Nanobody design against a Methylobacter PepSY-like protein

The target is the beta-lactamase-inhibitor-like PepSY-like domain-containing protein from Methylobacter.

Target sequence: MRKYFLNLIFAIWAISSISVNAELLTKESIPEKIMTEIYKRHPDALKIKAEQKKHFGQELYAIYIKEGENNLIEFYRPTGHFFVSGEKIEGFKMLPPEVEDNLKTAFTTYEIKEAILIPNPNGSGEEYDLSVDSSGNTYSVSVSGKGNIIKKVRY

Starting nanobody (VHH), numbered sequentially along the chain: EVQLQASGGGLVQAGGSLRLSCAASGSSSNFYKRAWYRQSPGKERELVAKSVLGVITYADSVKGRFTISNDAAKNTVDLQMNSLKPEDTAVYYCNARAAGRHGDGYIIISVWGQGTQVTVSS

Predicted complex (target, then binder):
């Protein structure tokens, strides 16, 4: 099995405080059932990248899909079943203003490197996943639709 | 099922104005993204204006002339087009994005309206 796919862009996420490393996936290591669903919904996808991460209390395949101008993410369970999707948002002004205040409280210094919107159809409360650099460390920060930090995990 | 209905196209002289409207019908949805695209003959469809979580972006070619507005209560997104030029001649399409239930999770749904023709004569 090939361990790498040279044109992958890697996002490294700490899954647990007990030292779980972010997993880098090649296309061959993604279950065929997942790839079938991806191409069915996104026949014109330009780039597909993947990683395994613990999120929403479970192990998930995170599939990053570039489609035109859009940077989409689909999460799949290990069984190959679809779970939820999200979109990388441009410009961190789209985040609830409370996020900045809460990050200042949680970190001495910080820089938001990436923000992912996970829309919730039951209301106006969207969930955000942030990649945050602080003092030489990278953190995965889960944020509620109101801007409250739900979970902070160092890589 | 959500459907988008675009209206307001027509023929106008250069320098004139038009207002396009895109109404949503069907089940109620919280759209996190509303957008207008256009396609001129022989060209690819291009973004004109978008509102994502209330943050508005315009294509450079329309900045200062076009204004997008969003009325969540009416489920409409409008495009006010001022100082129209012959180069603005195109079919204009509205687009919206929301999350819908899929299995026991949520999937992003992209909905398109039918096009409305805008023709700007010199």

All structures and binding outcomes here come from computation, not from experimental measurement.

1. Swapping Tyr32Leu in the binder's CDR1 and Asp104Glu in CDR3 gives a large predicted loss against the starting design, which remains the running best. Tyr32 hydrogen-bonds to target Glu87 and rests against target Leu117 and Pro119, while Asp104 forms a salt bridge with target Arg77. The variant cannot be placed reliably on the target. Leucine lacks both ring and hydroxyl, whereas glutamate keeps the charge, so Tyr32Leu is the likelier cause, though it is not tested alone.

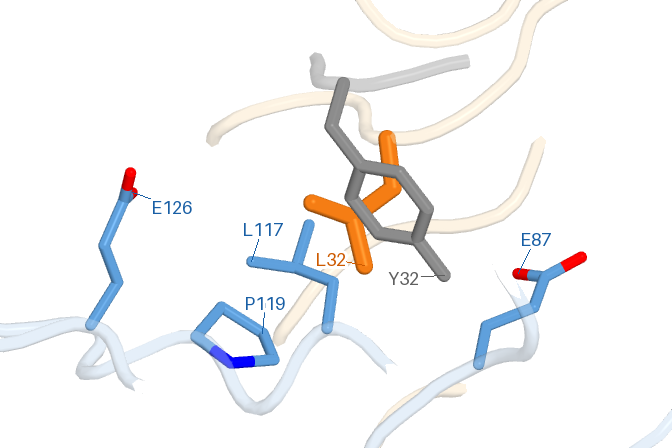
Tyr32Leu near target Glu87, Leu117 and Pro119, with the old side chain gray, the new one orange and target residues blue. In every panel, a dashed line is a polar contact in that particular model; only those that persist from model to model count as bonds in the text.

2. With Lys33Arg in CDR1 and Ile108Val in CDR3, the variant is a poorer predicted binder. Arginine keeps lysine's salt bridge to target Glu69 and hydrogen bond to target Asn70. Valine, like isoleucine, lies against target Ser85, Gly86 and Pro119 and bonds to that serine through its backbone. Binder Leu53 loses touch with target Met94, but the contacts otherwise offer little explanation.

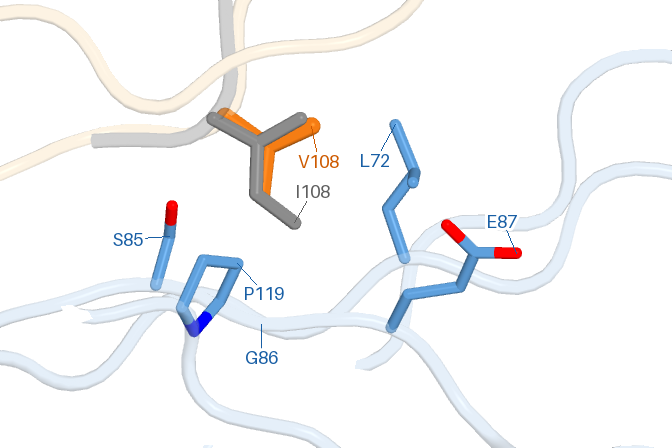
Ile108Val beside target Ser85, Gly86 and Pro119.

3. Leu53Tyr in CDR2, with Gly100Asp and Ile107Thr in CDR3, is predicted to destabilize the complex greatly. Tyr53 keeps target Leu117 but gives up Met94, and position 100 still only grazes target Pro121. Thr107 stays on target Phe82 and trades packing against target Arg41 for hydrogen bonds to it and Ser85. Its binder neighbors lose hydrogen bonds, Tyr106 to target Asn122 and Ile108 to target Ser85, so the new polar contacts may come at the loop's expense.

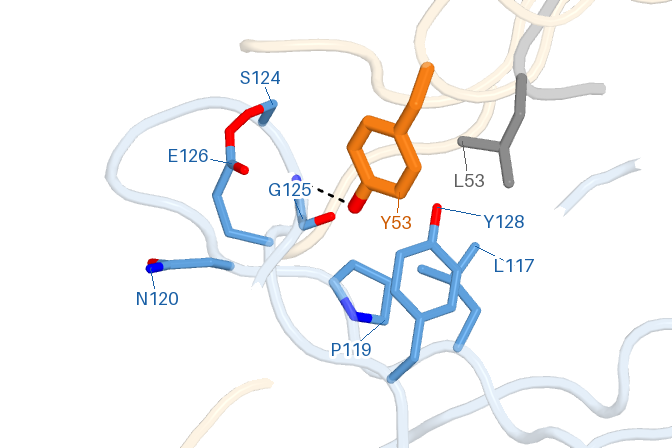
Leu53Tyr among target Leu117, Gly125, Glu126 and Tyr128.

4. Tyr32His in CDR1, plus His102Ile and Tyr106Thr in CDR3, makes a much poorer predicted binder. In the running best, His102 leans on target Phe82, and Tyr106 covers target Pro121 while pairing backbone to backbone with target Ser85. No dependable model of the new complex emerges. Each swap shrinks or removes a ring, which plausibly weakens packing on the target's phenylalanine and prolines.

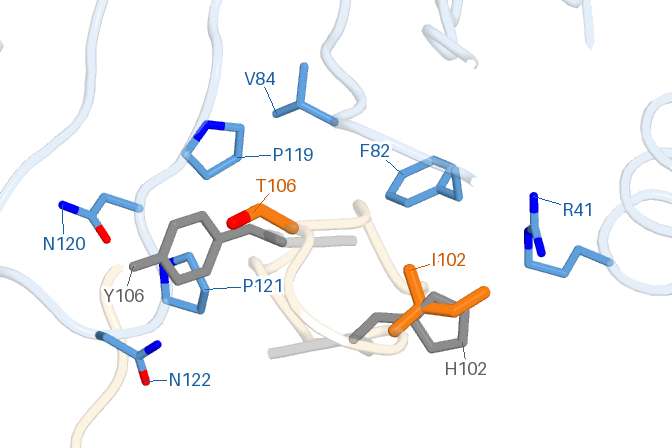
Tyr106Thr and His102Ile with target Phe82, Pro121 and Asn122.

5. A predicted loss follows Val55Phe in CDR2 and Ile108Met in CDR3. Phe55 meets the same target residues as valine, Lys93 and Met94. Met108 keeps the backbone bond to target Ser85, but its packing shifts from that serine to target Glu87. Binder Leu53 also leaves target Met94, and binder Arg97 leaves target Asn70, suggesting that the longer side chains disturb their surroundings.

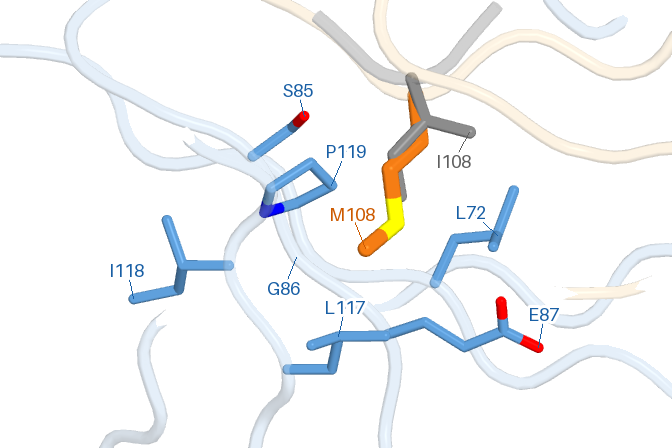
Ile108Met alongside target Ser85, Gly86, Glu87 and Pro119.

6. The CDR3 swaps Gly100Arg, Tyr106Asn and Ile107Gly leave predicted binding essentially unchanged and are not kept. Arg100 hardly reaches target Pro121. Asn106 retains the backbone pairing with target Ser85 and packing on Pro121, but not the bond to Asn122. Gly107 gives up packing on target Arg41 and Phe82, binder Leu53 parts from target Met94, and binder Ile108 loses its bond to target Ser85. The contacts do not explain why this costs so little.

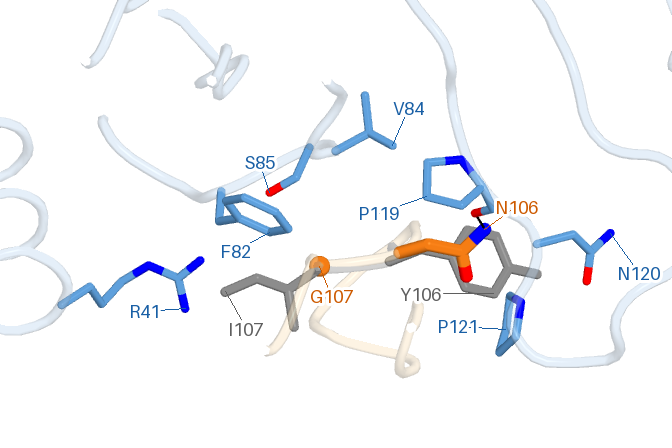
Tyr106Asn and Ile107Gly near target Arg41, Phe82, Ser85 and Pro121.

7. Gly105Leu and Ile107Thr, both in CDR3, bring a large predicted loss. Gly105 only brushes target Phe83, whereas leucine settles on target Phe82, which binder His102 and residue 107 no longer contact. Thr107 hydrogen-bonds to target Ser85, but binder Tyr106 loses its bonds to target Ser85 and Asn122. The loop seems to rearrange, perhaps because leucine crowds it or threonine competes for the serine.

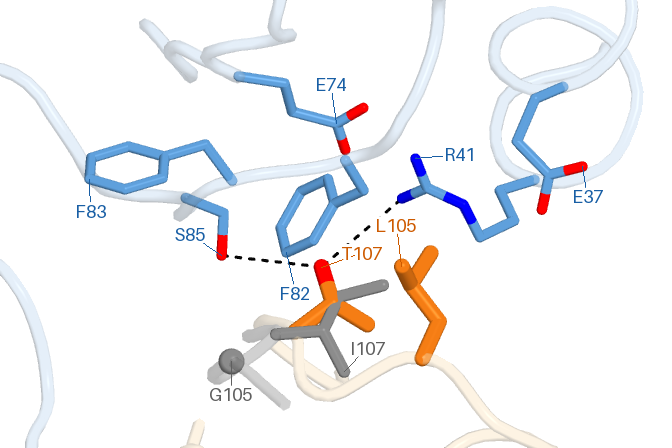
Ile107Thr and Gly105Leu with target Arg41, Phe82, Phe83 and Ser85.

8. The variant carrying Ala99Leu and His102Tyr in CDR3 is a far poorer predicted binder. Ala99 originally fits against target Pro119 and Pro121, and His102 against target Phe82. Both replacements are larger, so crowding is possible, but the variant's position is too uncertain to show it.

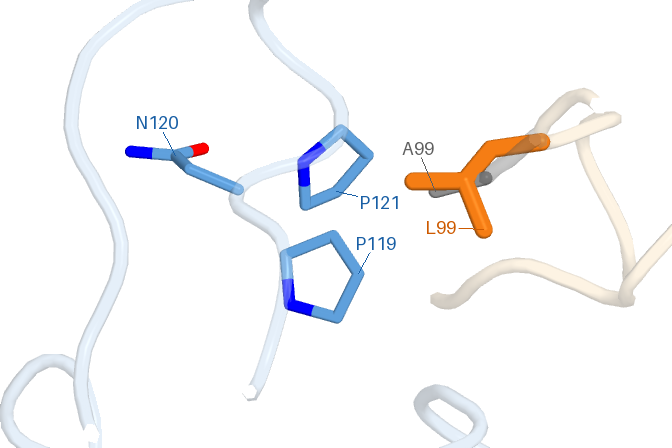
Ala99Leu next to target Pro119, Asn120 and Pro121.

9. Lys50Arg in CDR2, with Tyr106Arg and Ile108Arg in CDR3, is predicted to destabilize the complex severely. Lys50 forms a salt bridge with target Glu90, which arginine could in principle preserve. The other swaps put long, charged side chains where the binder meets uncharged target Gly86, Pro119 and Pro121. That mismatch is a plausible cause, though there is no reliable structure to check it against.

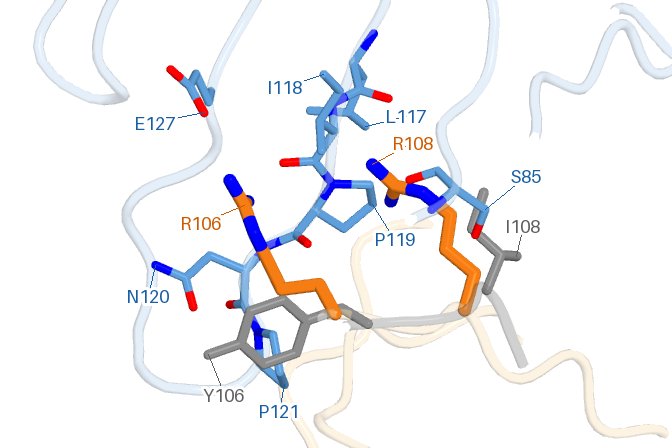
Ile108Arg and Tyr106Arg, overlaid on the running best's pose, near target Ser85, Pro119 and Pro121.

10. Combining Tyr32Phe in CDR1 with Arg97Tyr and Ile108Asp in CDR3 produces a large predicted loss. The modelled binder finds no convincing placement. Target Glu87 is deprived of both the Tyr32 hydroxyl and its salt bridge with Arg97, while Asp108 would bring a like charge close by. Together the swaps probably leave this part of the binder ill suited to an acidic partner.

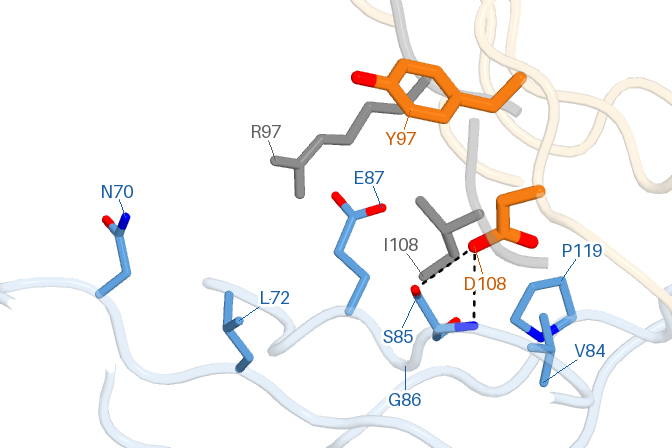
Ile108Asp and Arg97Tyr around target Asn70, Ser85, Glu87 and Pro119.

11. Leu53Phe in CDR2 and Gly100Thr in CDR3 yield a poorer predicted binder. Phe53 stays on target Leu117 but exchanges Met94 for Glu126, and Thr100 lacks even glycine's faint contact with target Pro121. Uncovering the hydrophobic methionine may be costly, as may restricting a flexible glycine position; this variant cannot separate the two.

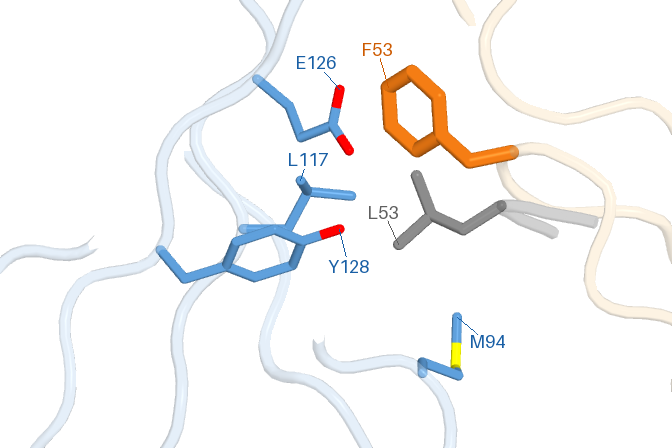
Leu53Phe with target Met94, Leu117, Glu126 and Tyr128.

12. Val52Leu in CDR2 and Arg101Tyr in CDR3 give a predicted gain, and both carry forward in the new running best. Leu52 keeps valine's contact with target Met94, while binder Leu53 now also reaches target Ile89. Where Arg101 only skims target Asn122, tyrosine lies against target Pro121. Aromatic rings pair well with proline, and the added nonpolar packing may outweigh the loss of binder Lys50's salt bridge to target Glu90 and binder Tyr106's bond to target Asn122. Neither swap can be credited alone.

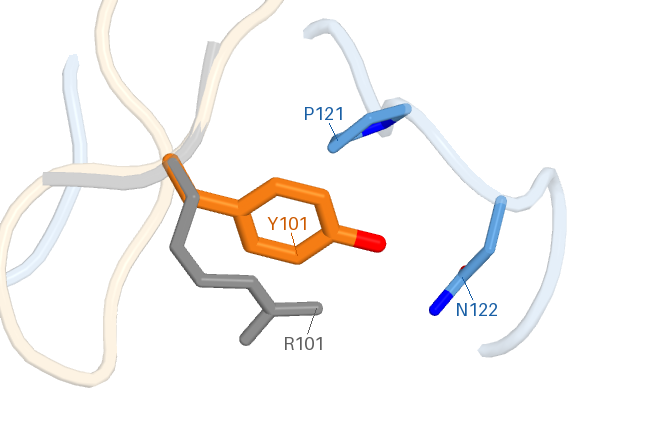
Arg101Tyr beside target Pro121 and Asn122.

13. Against the new running best, Gly100Gln and His102Asn in CDR3 make a much poorer predicted binder. Gly100 scarcely meets target Pro121, whereas His102 rests on target Phe82. The variant's own contacts cannot be read with confidence. Since position 100 accepts a long side chain in variant 6, losing the histidine ring is the more likely problem.

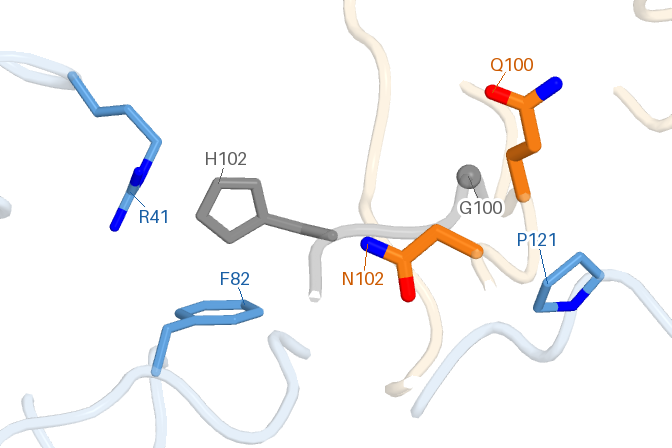
His102Asn and Gly100Gln, superimposed on the running best's pose, with target Arg41, Phe82 and Pro121.

14. A large predicted loss accompanies Tyr32Leu in CDR1 with Arg97Asn and Ile108Ser in CDR3. As in variant 10, the side chains that bond to target Glu87 are removed and no trustworthy arrangement results. Serine also offers much less nonpolar surface than isoleucine to target Gly86 and Pro119, which may add to the damage.

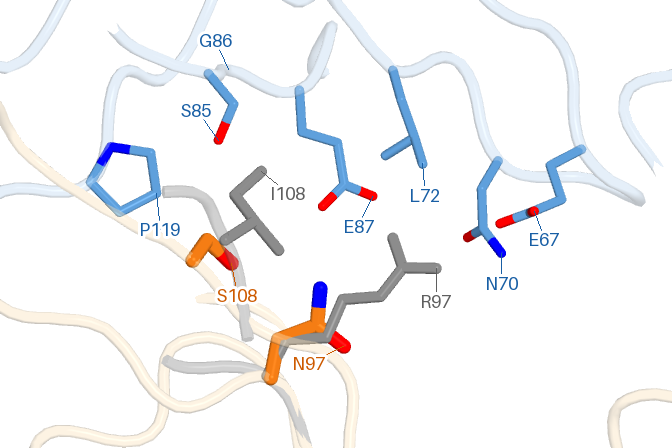
Ile108Ser and Arg97Asn, placed in the running best's pose, near target Gly86, Glu87 and Pro119.

15. Leu53Asp in CDR2, together with His102Phe and Tyr106Phe in CDR3, is predicted to destabilize the complex strongly. Leu53 sits among target Ile89, Met94 and Leu117, a hydrophobic patch where a carboxylate would be costly to bury. The phenylalanines keep rings available for target Phe82 and Pro121 but lack the original polar groups. Aspartate is a natural suspect, although the binding geometry is unresolved and any of the swaps could contribute.

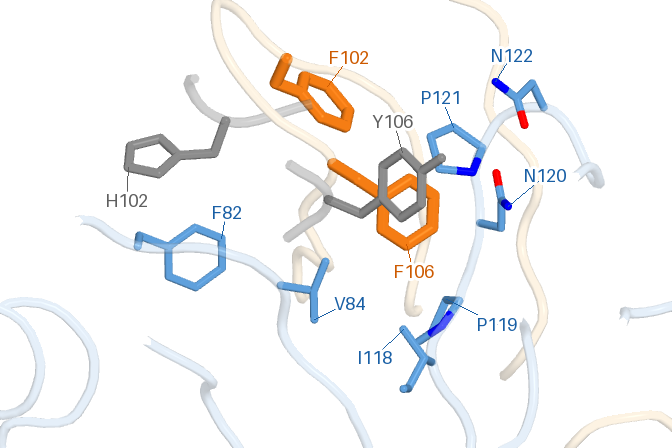
Tyr106Phe and His102Phe, overlaid on the running best's pose, by target Phe82, Asn120 and Pro121.

16. With Ala99Phe, Gly100Arg and Ile107Gly in CDR3, the nanobody is a poorer predicted binder. Phe99 keeps target Pro119 but leaves Asn120 and Pro121 for Leu117 and Glu126, while Arg100 and Gly107 make little or no contact. Binder Tyr106 takes over target Pro119 from binder Tyr32 and loses its backbone pairing with target Ser85, and binder Tyr101 comes off target Pro121. The other two swaps appear in the neutral variant 6, so bulk at 99 is the likelier cause, though the backgrounds differ.

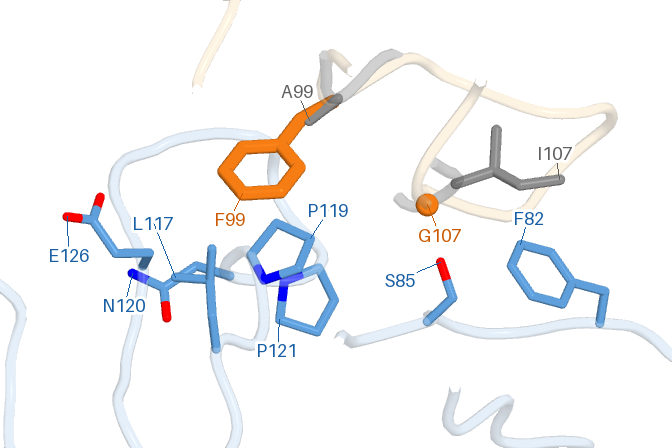
Ala99Phe and Ile107Gly among target Phe82, Ser85, Leu117, Pro119 and Glu126.

17. Tyr32Asn in CDR1, Leu53Tyr in CDR2 and Ile108Val in CDR3 lead to a large predicted loss. The original residues jointly cover target Leu117 and Pro119, and the variant has no well-defined fit. Asparagine is probably too short to replace tyrosine there and still reach target Glu87. The other swaps also occur in earlier predicted losses, so the blame may be shared.

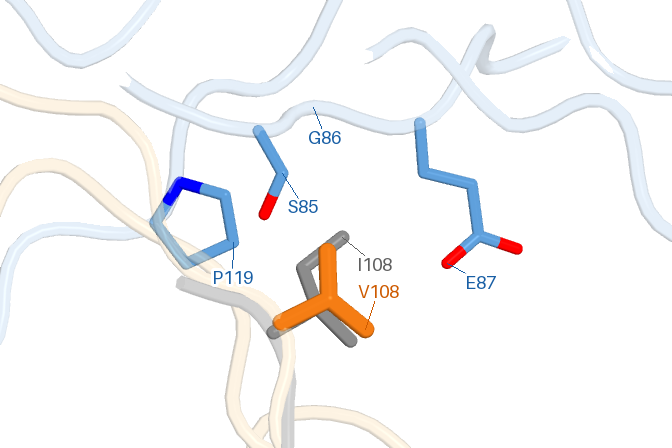
Ile108Val, set in the running best's pose, with target Ser85, Gly86, Glu87 and Pro119.

18. The CDR2 swaps Leu53Phe, Val55Arg and Thr57Asp are predicted to stabilize the complex, and all are kept. Phe53 holds target Leu117 while moving from Ile89 and Met94 to Gly125 and Glu126. Val55 touches only target Met94; arginine bonds to that residue's backbone, lies along target Pro96, forms a salt bridge with target Glu126 and hydrogen-bonds to target Tyr128. Thr57 has no lasting contact, but aspartate pairs with target Lys93 and touches Met94. Elsewhere, binder Lys33 gains a salt bridge to target Glu87, framework Tyr37 reaches target Gly68, and binder Lys33 and Arg97 release target Asn70. Because Leu53Phe is part of a predicted loss in variant 11, the new charge pairs are the more plausible source of the gain, though no swap is isolated.

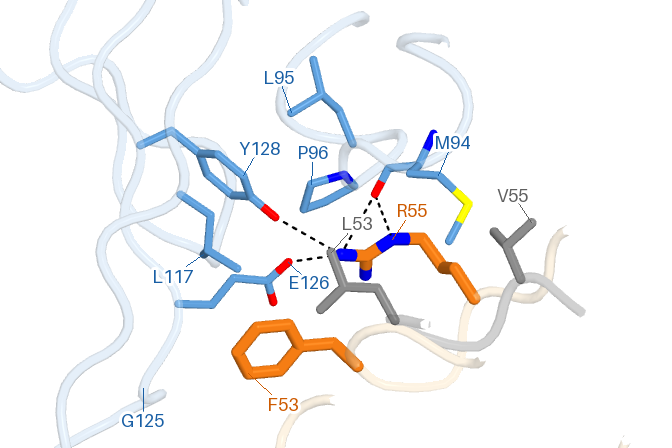
Leu53Phe and Val55Arg with target Met94, Pro96, Leu117, Glu126 and Tyr128.

The overall best is variant 18, which carries Val52Leu, Leu53Phe, Val55Arg, Thr57Asp and Arg101Tyr. It is a far better predicted binder than the starting design, and its interface is modelled with confidence.

Final sequence: EVQLQASGGGLVQAGGSLRLSCAASGSSSNFYKRAWYRQSPGKERELVAKSLFGRIDYADSVKGRFTISNDAAKNTVDLQMNSLKPEDTAVYYCNARAAGYHGDGYIIISVWGQGTQVTVSS

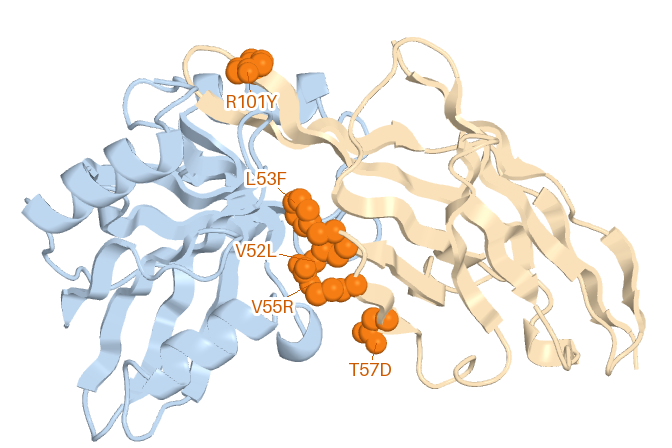
The whole final complex, with the target pale blue, the binder pale orange and side chains that differ from the start as orange spheres.

For this target, the predictions favor a preserved center of binder Tyr32, Arg97 and Ile108. Tyrosine supplies a ring for target Leu117 and Pro119 and a hydroxyl for Glu87, arginine complements that same acid, and isoleucine lies along the target strand from Ser85 to Glu87. Binder His102 on target Phe82 also seems worth keeping. Every variant altering any of these positions shows a predicted loss, even with conservative replacements, although always alongside other swaps.

Around that center, the predictions favor nonpolar packing and matched charges. The binder's Leu52 covers target Met94, Phe53 covers target Leu117, and Tyr101 meets target Pro121. Binder Lys33, Lys50 and Arg97 face the acidic patch of target Glu67, Glu69 and Glu87. A long, positive side chain at binder position 55 suits target Glu126, and an acid at 57 suits target Lys93.

The changes to avoid in the binder, as far as combined swaps can show, are bulk at 99 or 105, charge at 108, aspartate at 53 and threonine at 107. Positions 100, 106 and 107 can change together without predicted cost, but the predictions favor CDR3 loops that keep the backbone of binder residue 106 paired with target Ser85.